# How a nanobody meets a bacterial DUF1905 protein

The starting design is a 125-residue nanobody that sits across the strands and neighbouring loops of a bacterial DUF1905 domain-containing protein. All structures and binding outcomes described here are computed, not measured.

Target sequence: MSDHVFHAQVWEHSPDEPGSRHFLTLPADVAEDVAFEAGPRGGFGSVRVEVTVGRSTWRTSLFPDSKAGTFVLPMKKPVRLANDLHAGDTCEVRLTLVGS

Starting nanobody: EVQLLESGGGLVQPGGSLRLSCAASGFTDDFAIDSWVRQAPGKGPEWVSGIMVALGIPYYARSVKGRFTISRDNSKNTLYLQMNSLRAEDTAVYYCARISADYPVGYGWSGFEYRGQGTLVTVSS

Computed backbone of the complex, before any changes:
Amino acid sequence: MSDHVFHAQVWEHSPDEPGSRHFLTLPADVAEDVAFEAGPRGGFGSVRVEVTVGRSTWRTSLFPDSKAGTFVLPMKKPVRLANDLHAGDTCEVRLTLVGS
Amino acid sequence: EVQLLESGGGLVQPGGSLRLSCAASGFTDDFAIDSWVRQAPGKGPEWVSGIMVALGIPYYARSVKGRFTISRDNSKNTLYLQMNSLRAEDTAVYYCARISADYPVGYGWSGFEYRGQGTLVTVSS
């Protein structure tokens, strides 16, 4: 019940700036399920998760984007390099909440 | 090495305004949250506001939403907190702090990698 599996496209914020940053956006139904499972959240409302994409498993936080009604997931460079992921690519994501 | 220096605190009457600044030096993290945390005398730390540096998404504690505005000037590497409609309960030492995405922020100091020395805000008649 705690595993969430979905597909998402890698996107890049401000690709014209040095140190480009990459994210995934959770689909709305997954974001709703994650928010419900997390319950009340302190601080800025992030949700700590363990994520598996391809050959990589790591821990990070989902950050709320209230305008979009969802969460964004940081896609760190080591993960992208290990899995040959670039902006525009779709990948399968498995995540579980940590410390709930 | 990240260094953070807060400024802009002072004595203000209830209903007044102050603008806090935090000058940062040294960058090492792709996914940072820059935050303001305050600590009133005899109380534990309270997270006030944060901004996701990469996307500029602001976050606020319920106690300050609508009264405080967080912002960041990336060209000056400076974090700001515009505090309006100040109340006596806002009296505290205000710290700027930075965390990475790998350390979720609840209330308090948990997960903060760096903090400055603080700037005192006193709201009193």

Numbering runs sequentially along each chain, without an antibody scheme. Residues belong to the nanobody unless identified as the target's.

All three binding loops take part. In CDR1, F31 lies against target R21, F23, P74, M75 and K76, while I33 meets target F44 and F63. In CDR2, M52 spans target F23 and F63, L55 rests on target W11, H13 and F23, and Y59 reaches target F44 and P64. In CDR3, A101 pairs its backbone with that of target S61, and D102 forms a salt bridge with target K76.

Each design is built on, and compared with, the best so far, called the reference.

## The loops around target F23

Grafting F31Y and D34E onto the starting design improves its predicted grip on the target. Tyrosine keeps most of the phenylalanine's packing and adds a hydrogen bond to the backbone of target H22. Position 34 makes no lasting target contact with either side chain, so the new bond is the likelier explanation, although the two mutations are not separated. Both enter the reference.

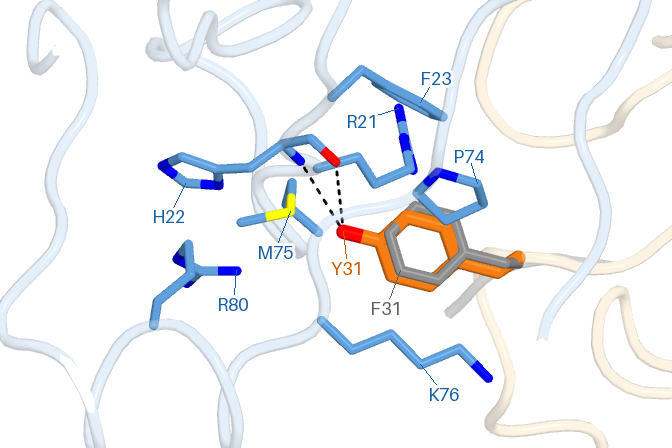
F31Y beside target H22, F23 and P74, with the old side chain gray, the new one orange and target residues blue. Here and below, any dashes link polar atoms that lie close in one sampled model; the description keeps to bonds found in a majority of the models.

With M52L and A101V, the binder is predicted to outperform the reference, and both mutations carry forward. L52 touches target F23 and F63, as methionine does. V101 keeps the backbone pairing with target S61, bonds through its backbone to target T60 and extends its packing to target P74. Y31 gains backbone partners in target S20 and M75, while D30 and A54 give up contacts. Compact hydrophobic side chains may fill this surface more snugly.

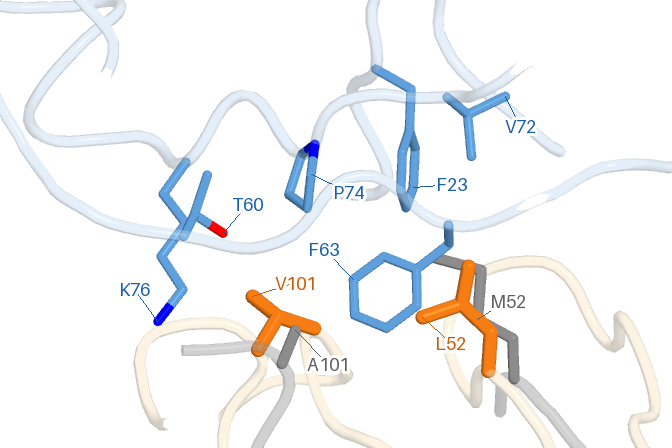
A101V and M52L with target F23, T60, F63 and P74.

Bearing Y31H and L55M, the binder is expected to bind much less strongly. Histidine retains packing against target F23 and P74 but loses tyrosine's hydrogen bonds and wider reach. Methionine keeps leucine's partners and adds a backbone bond to target H13. Further away, V101 loses its pairing with target S61. The contacts suggest that the smaller ring at 31 is costly.

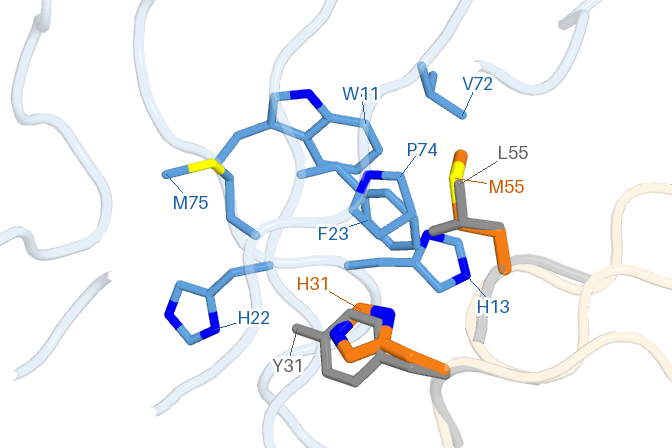
Y31H and L55M among target W11, H13, H22, F23 and P74.

The A54Q and V101T design is modelled to bind less tightly than the reference. Q54 keeps alanine's packing and gains a backbone bond to target H13, but T101 loses both the contact with target P74 and the pairing with target S61. Threonine resembles valine with a hydroxyl in place of a methyl, which probably suits this nonpolar spot less well.

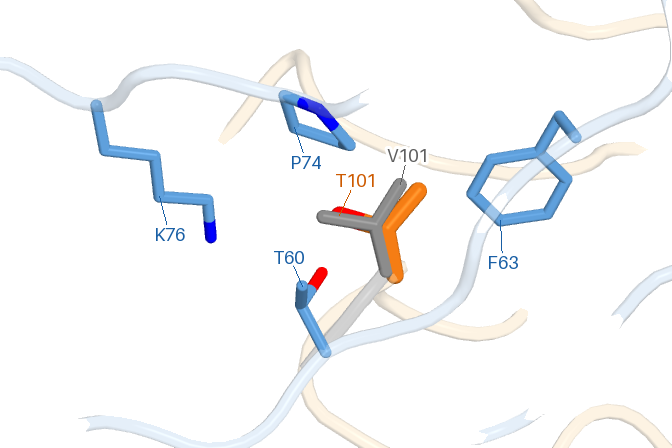
V101T near target T60, F63 and P74.

## CDR1 and its neighbours

For Y31F with Y103K, the prediction is a loss in affinity. Phenylalanine still packs broadly but has no hydroxyl, and the bonds to the backbone of target S20, H22 and M75 disappear. K103 bonds through its backbone to target R48, which Y103 only grazes, while L52 loses contact with target F23. Ring packing alone seems not to replace what tyrosine offers at 31.

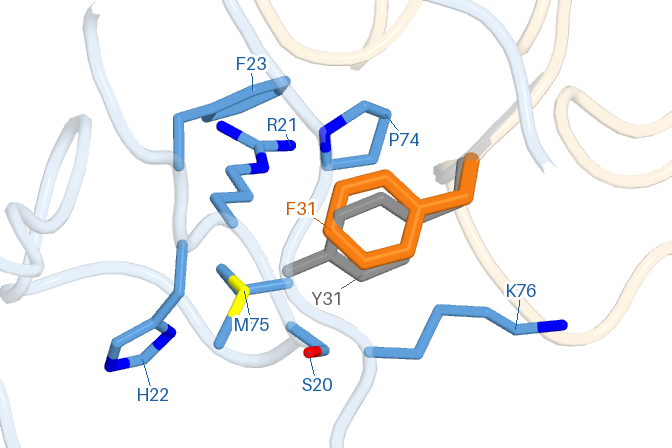
Y31F alongside target S20, H22, F23 and M75.

Checked in silico, Y31F with L55Y looks like a large downgrade. F31 again lacks the hydrogen bonds. Y55 keeps leucine's packing partners and adds bonds to target H13 and D65, yet V101 loses its pairing with target S61 and D102 its bond to target T60. The bulky ring at 55 may shift how the nanobody sits, offsetting its local gains.

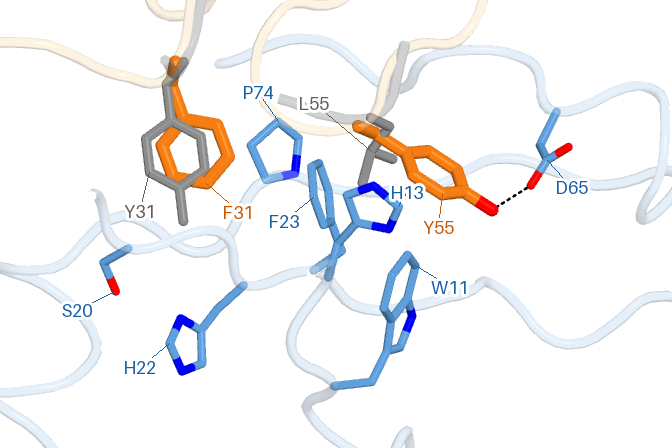
Y31F and L55Y with target W11, H13, H22, F23 and D65.

Adding Y31S and Y103D to the reference greatly loosens its predicted grip. Serine merely brushes target R21, leaving tyrosine's packing and bonds unmade. D103 gains a backbone bond to target R48, but D102 loses its own, and V101 no longer pairs with target S61. A hydroxyl at 31 apparently needs the ring to carry it into position.

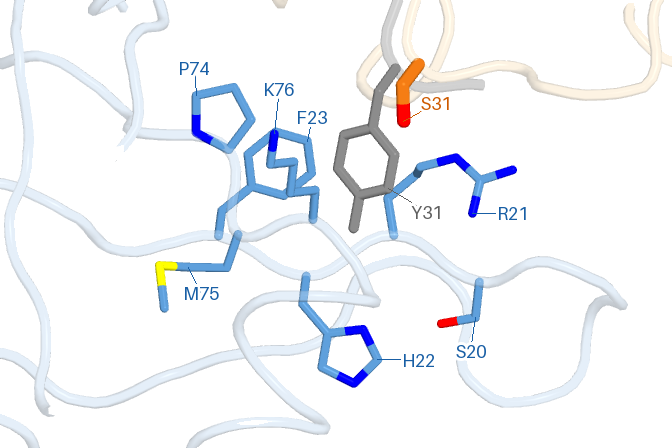
Y31S near target R21, H22, F23 and P74.

With I33A and Y103K, the binder outperforms the reference in the prediction and takes its place. Alanine still touches target F44 and F63 despite its size, so isoleucine may be bulkier than this space needs. K103 again makes the backbone bond to target R48, and Y31 adds packing against target M75. Aspartate at 103 makes that same bond, so it does not require lysine's charge. Neither mutation can take sole credit.

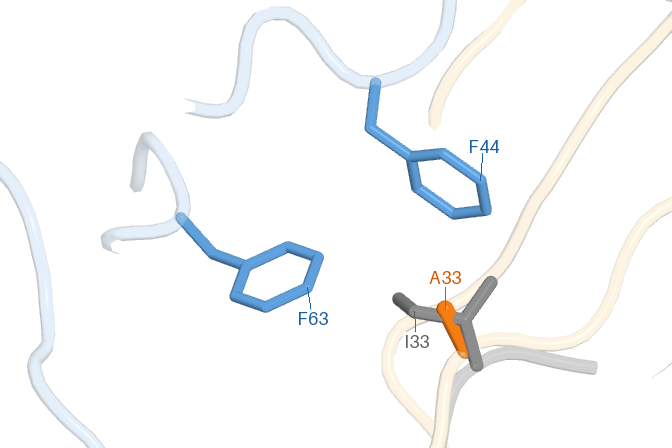
I33A beside target F44 and F63.

## CDR2 and the target's aromatic surface

Carrying L52V and L55K, the binder is predicted to bind far less strongly. No reliable pose emerges, so new contacts cannot be read. In the reference, these leucines together cover target W11, H13, F23, F63 and V72. Shortening one and putting a charge on the other plausibly mismatches that largely nonpolar surface.

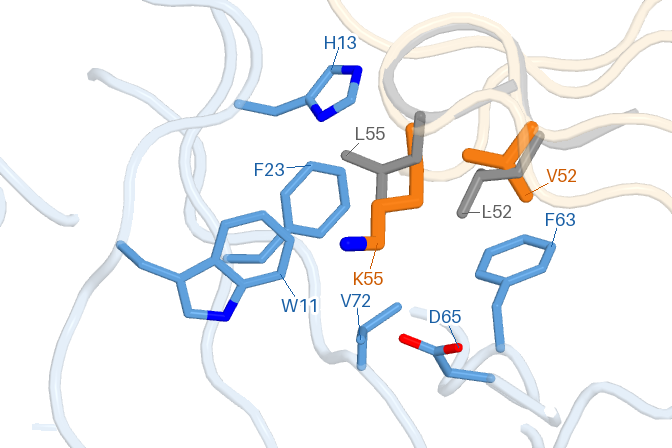
L55K and L52V with target W11, H13, F23 and F63.

The computed complex with I57T and Y59P is much less tight than the reference. T57 leaves target D65 and only skims target S66 and K67. P59 still meets target F44, but loses tyrosine's packing on target P64 and the hydrogen bond to that residue's backbone. A54 and L55 also lose contacts, suggesting that proline's constrained backbone may disturb more of CDR2.

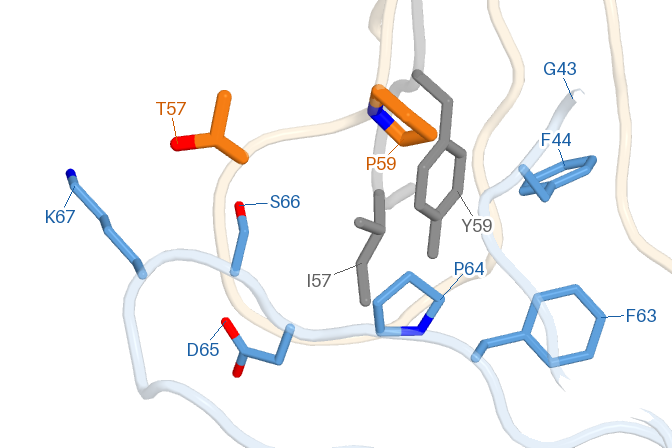
Y59P and I57T near target F44, P64 and D65.

For I51L with L52M, the computed result is a loss in affinity. Position 51 hardly reaches target F44 either way, and methionine at 52 meets target F23 and F63 just as leucine does. The contacts do not explain the loss, although it agrees with the earlier gain in the design containing M52L.

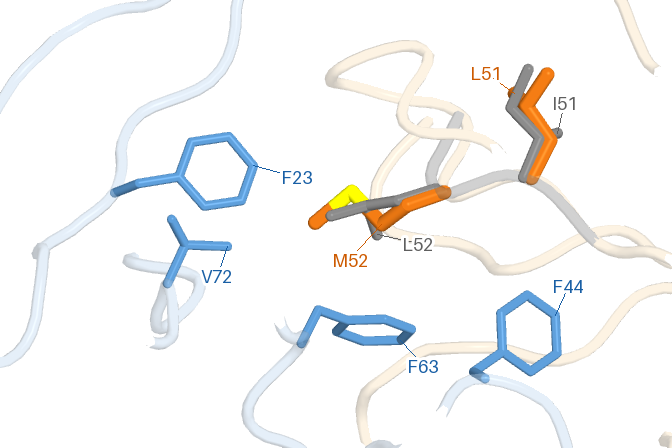
L52M and I51L beside target F23, F44 and F63.

## CDR3 and the strand around target S61

Modelled together, L55T and V101H look like a severe downgrade. The binder cannot be placed with confidence, so only the old contacts offer clues. Threonine may be too short and polar to replace leucine against target W11 and F23, and histidine too large and polar for valine's place by target F63 and P74.

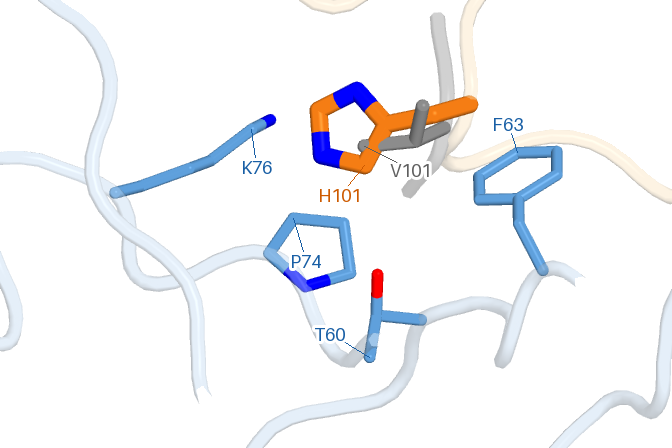
V101H with target T60, F63 and P74.

Grafting V101F and Y107T onto the reference loosens its modelled grip. F101 still touches target F63 and P74, but trades backbone bonds with target T60 and S61 for one with target R48. T107 gives up tyrosine's contact with target G42 and G43. Y31, A33 and L52 lose packing too, as though the larger ring props the surfaces apart.

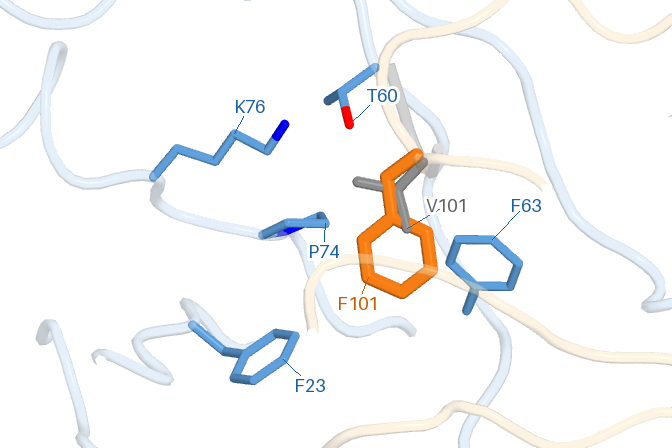
V101F among target F23, T60, F63 and P74.

With L52D and P104V, the binder is predicted to fall far short of the reference. Aspartate loses target F23 and scarcely reaches target F63; a charge beside these rings probably sheds water without finding a partner. V104 exchanges proline's packing on target R48 for a backbone bond to target S61, while V101, D102 and K103 all lose contacts. Proline may help hold CDR3 in shape.

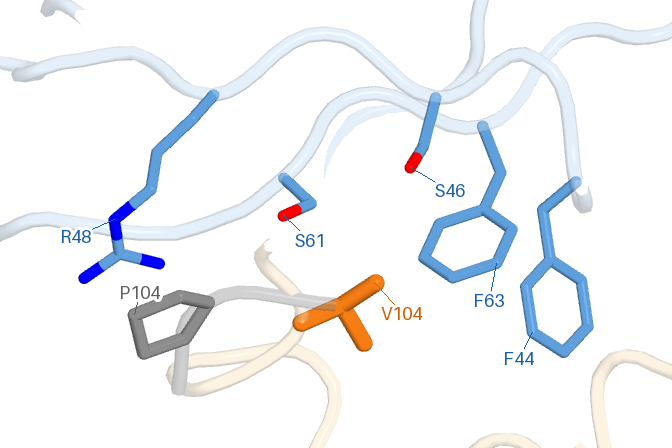
P104V near target R48, S61 and F63.

Bearing Y59D and D102F, the binder is expected to bind far more weakly. D59 makes only glancing contact where tyrosine lies against target F44 and P64, and the hydrogen bond is gone. F102 rests on target P74 and K76, but forfeits the salt bridge and the bonds to target R48 and T60. Nonpolar bulk seems a poor substitute for that polar network, though either mutation could dominate.

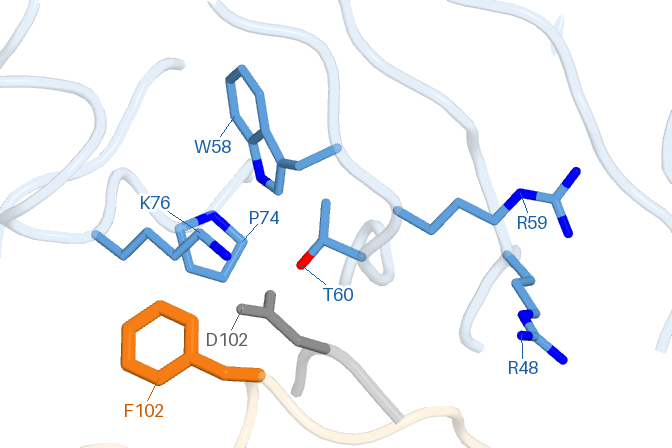
D102F beside target R48, T60, P74 and K76.

## Around target F23 and F44

The Y31F and I51R design is computed to bind much less tightly than the reference. F31 keeps its packing but loses the bonds to the backbone of target H22 and M75. R51, like isoleucine, only grazes target F44, while D30 loses its salt bridge with target R21 and P104 its contact with target R48. Position 51 usually points into a nanobody's fold, so arginine may unsettle the binder itself.

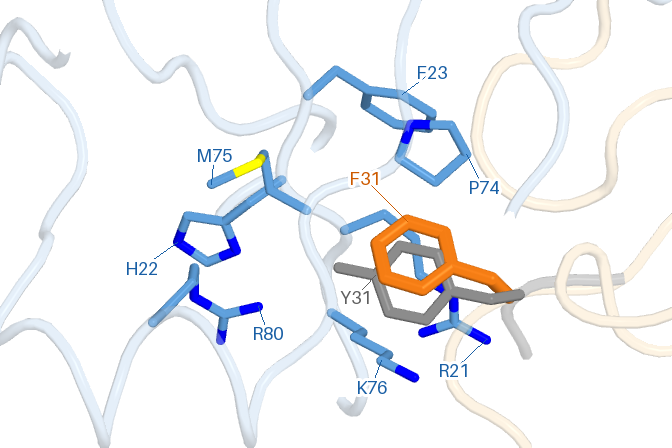
Y31F with target R21, H22, F23 and M75.

The prediction for L52V with L55I is a drop in affinity. V52 keeps target F63 but no longer reaches target F23. I55 loses target V72, though it gains a backbone bond to target H13. Both replacements are hydrophobic but branch closer to the backbone than leucine, suggesting that shape and reach matter here as well as polarity.

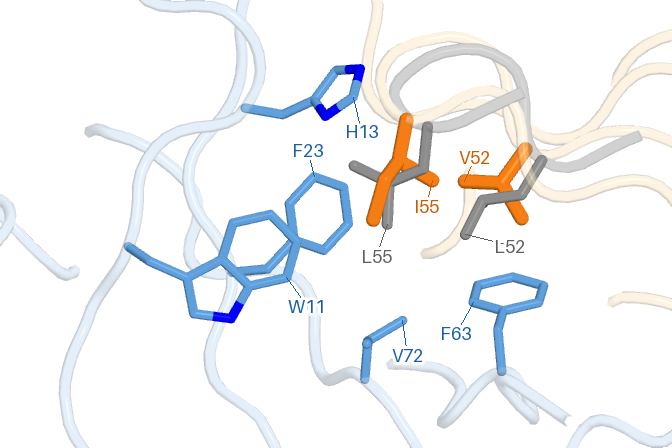
L55I and L52V among target W11, F23, F63 and V72.

In silico, S35T with Y59T looks like a major downgrade. T35 settles against target F44, which serine only brushes, but T59 retains just a trace of contact there and none with target P64. L52, K103 and P104 also lose contacts. Threonine is probably too short to span the surface that Y59 covers.

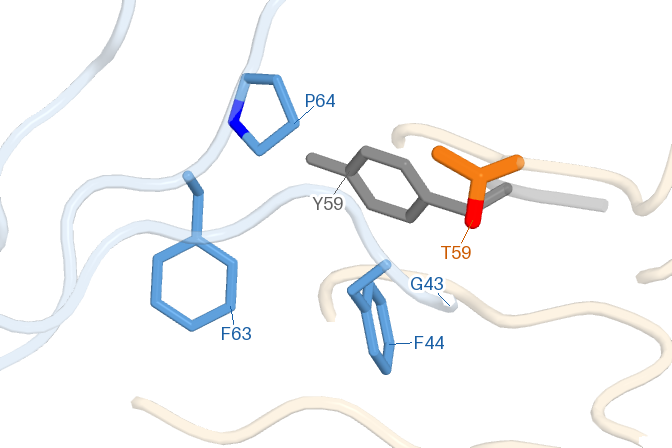
Y59T near target G43, F44 and P64.

## The whole interface

The best design overall is the reference formed by I33A and Y103K, which also carries F31Y, D34E, M52L and A101V. It is predicted to bind far better than the start, with a confidently modelled interface.

Final sequence: EVQLLESGGGLVQPGGSLRLSCAASGFTDDYAAESWVRQAPGKGPEWVSGILVALGIPYYARSVKGRFTISRDNSKNTLYLQMNSLRAEDTAVYYCARISVDKPVGYGWSGFEYRGQGTLVTVSS

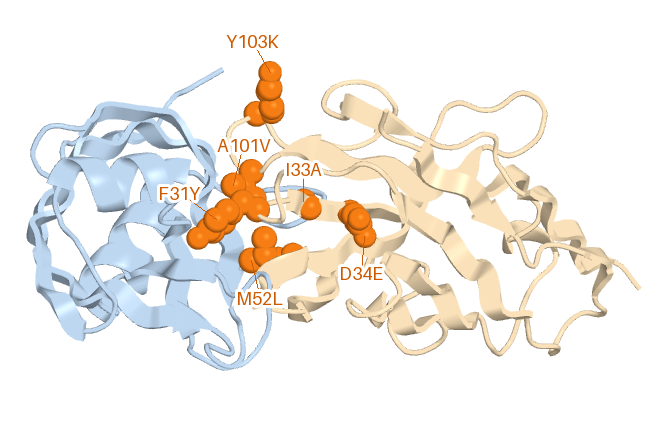
The final complex, with the target pale blue, the binder pale orange and side chains that differ from the start as orange spheres.

Because mutations come in pairs, preferences at individual positions remain inferences. The predictions favor tyrosines at 31 and 59, where a ring can pack while a hydroxyl reaches the target's backbone. Against the aromatic surface of target W11, F23, F44 and F63, they favor closely sized nonpolar residues: alanine at 33, leucine at 52 and 55, and valine at 101. In CDR3 they favor keeping the backbone paired with target S61, aspartate at 102 facing target K76, and proline at 104 against target R48. E34 and K103 accompany gains, but their side chains have no clear role at the interface.

The changes to avoid, on these predictions, are removing the ring or hydroxyl at 31, shrinking 59, placing charged or shorter side chains at 52 and 55, and putting a polar or bulky residue at 101. An added hydrogen bond is no assurance of a predicted gain when the surrounding packing or backbone pairing gives way.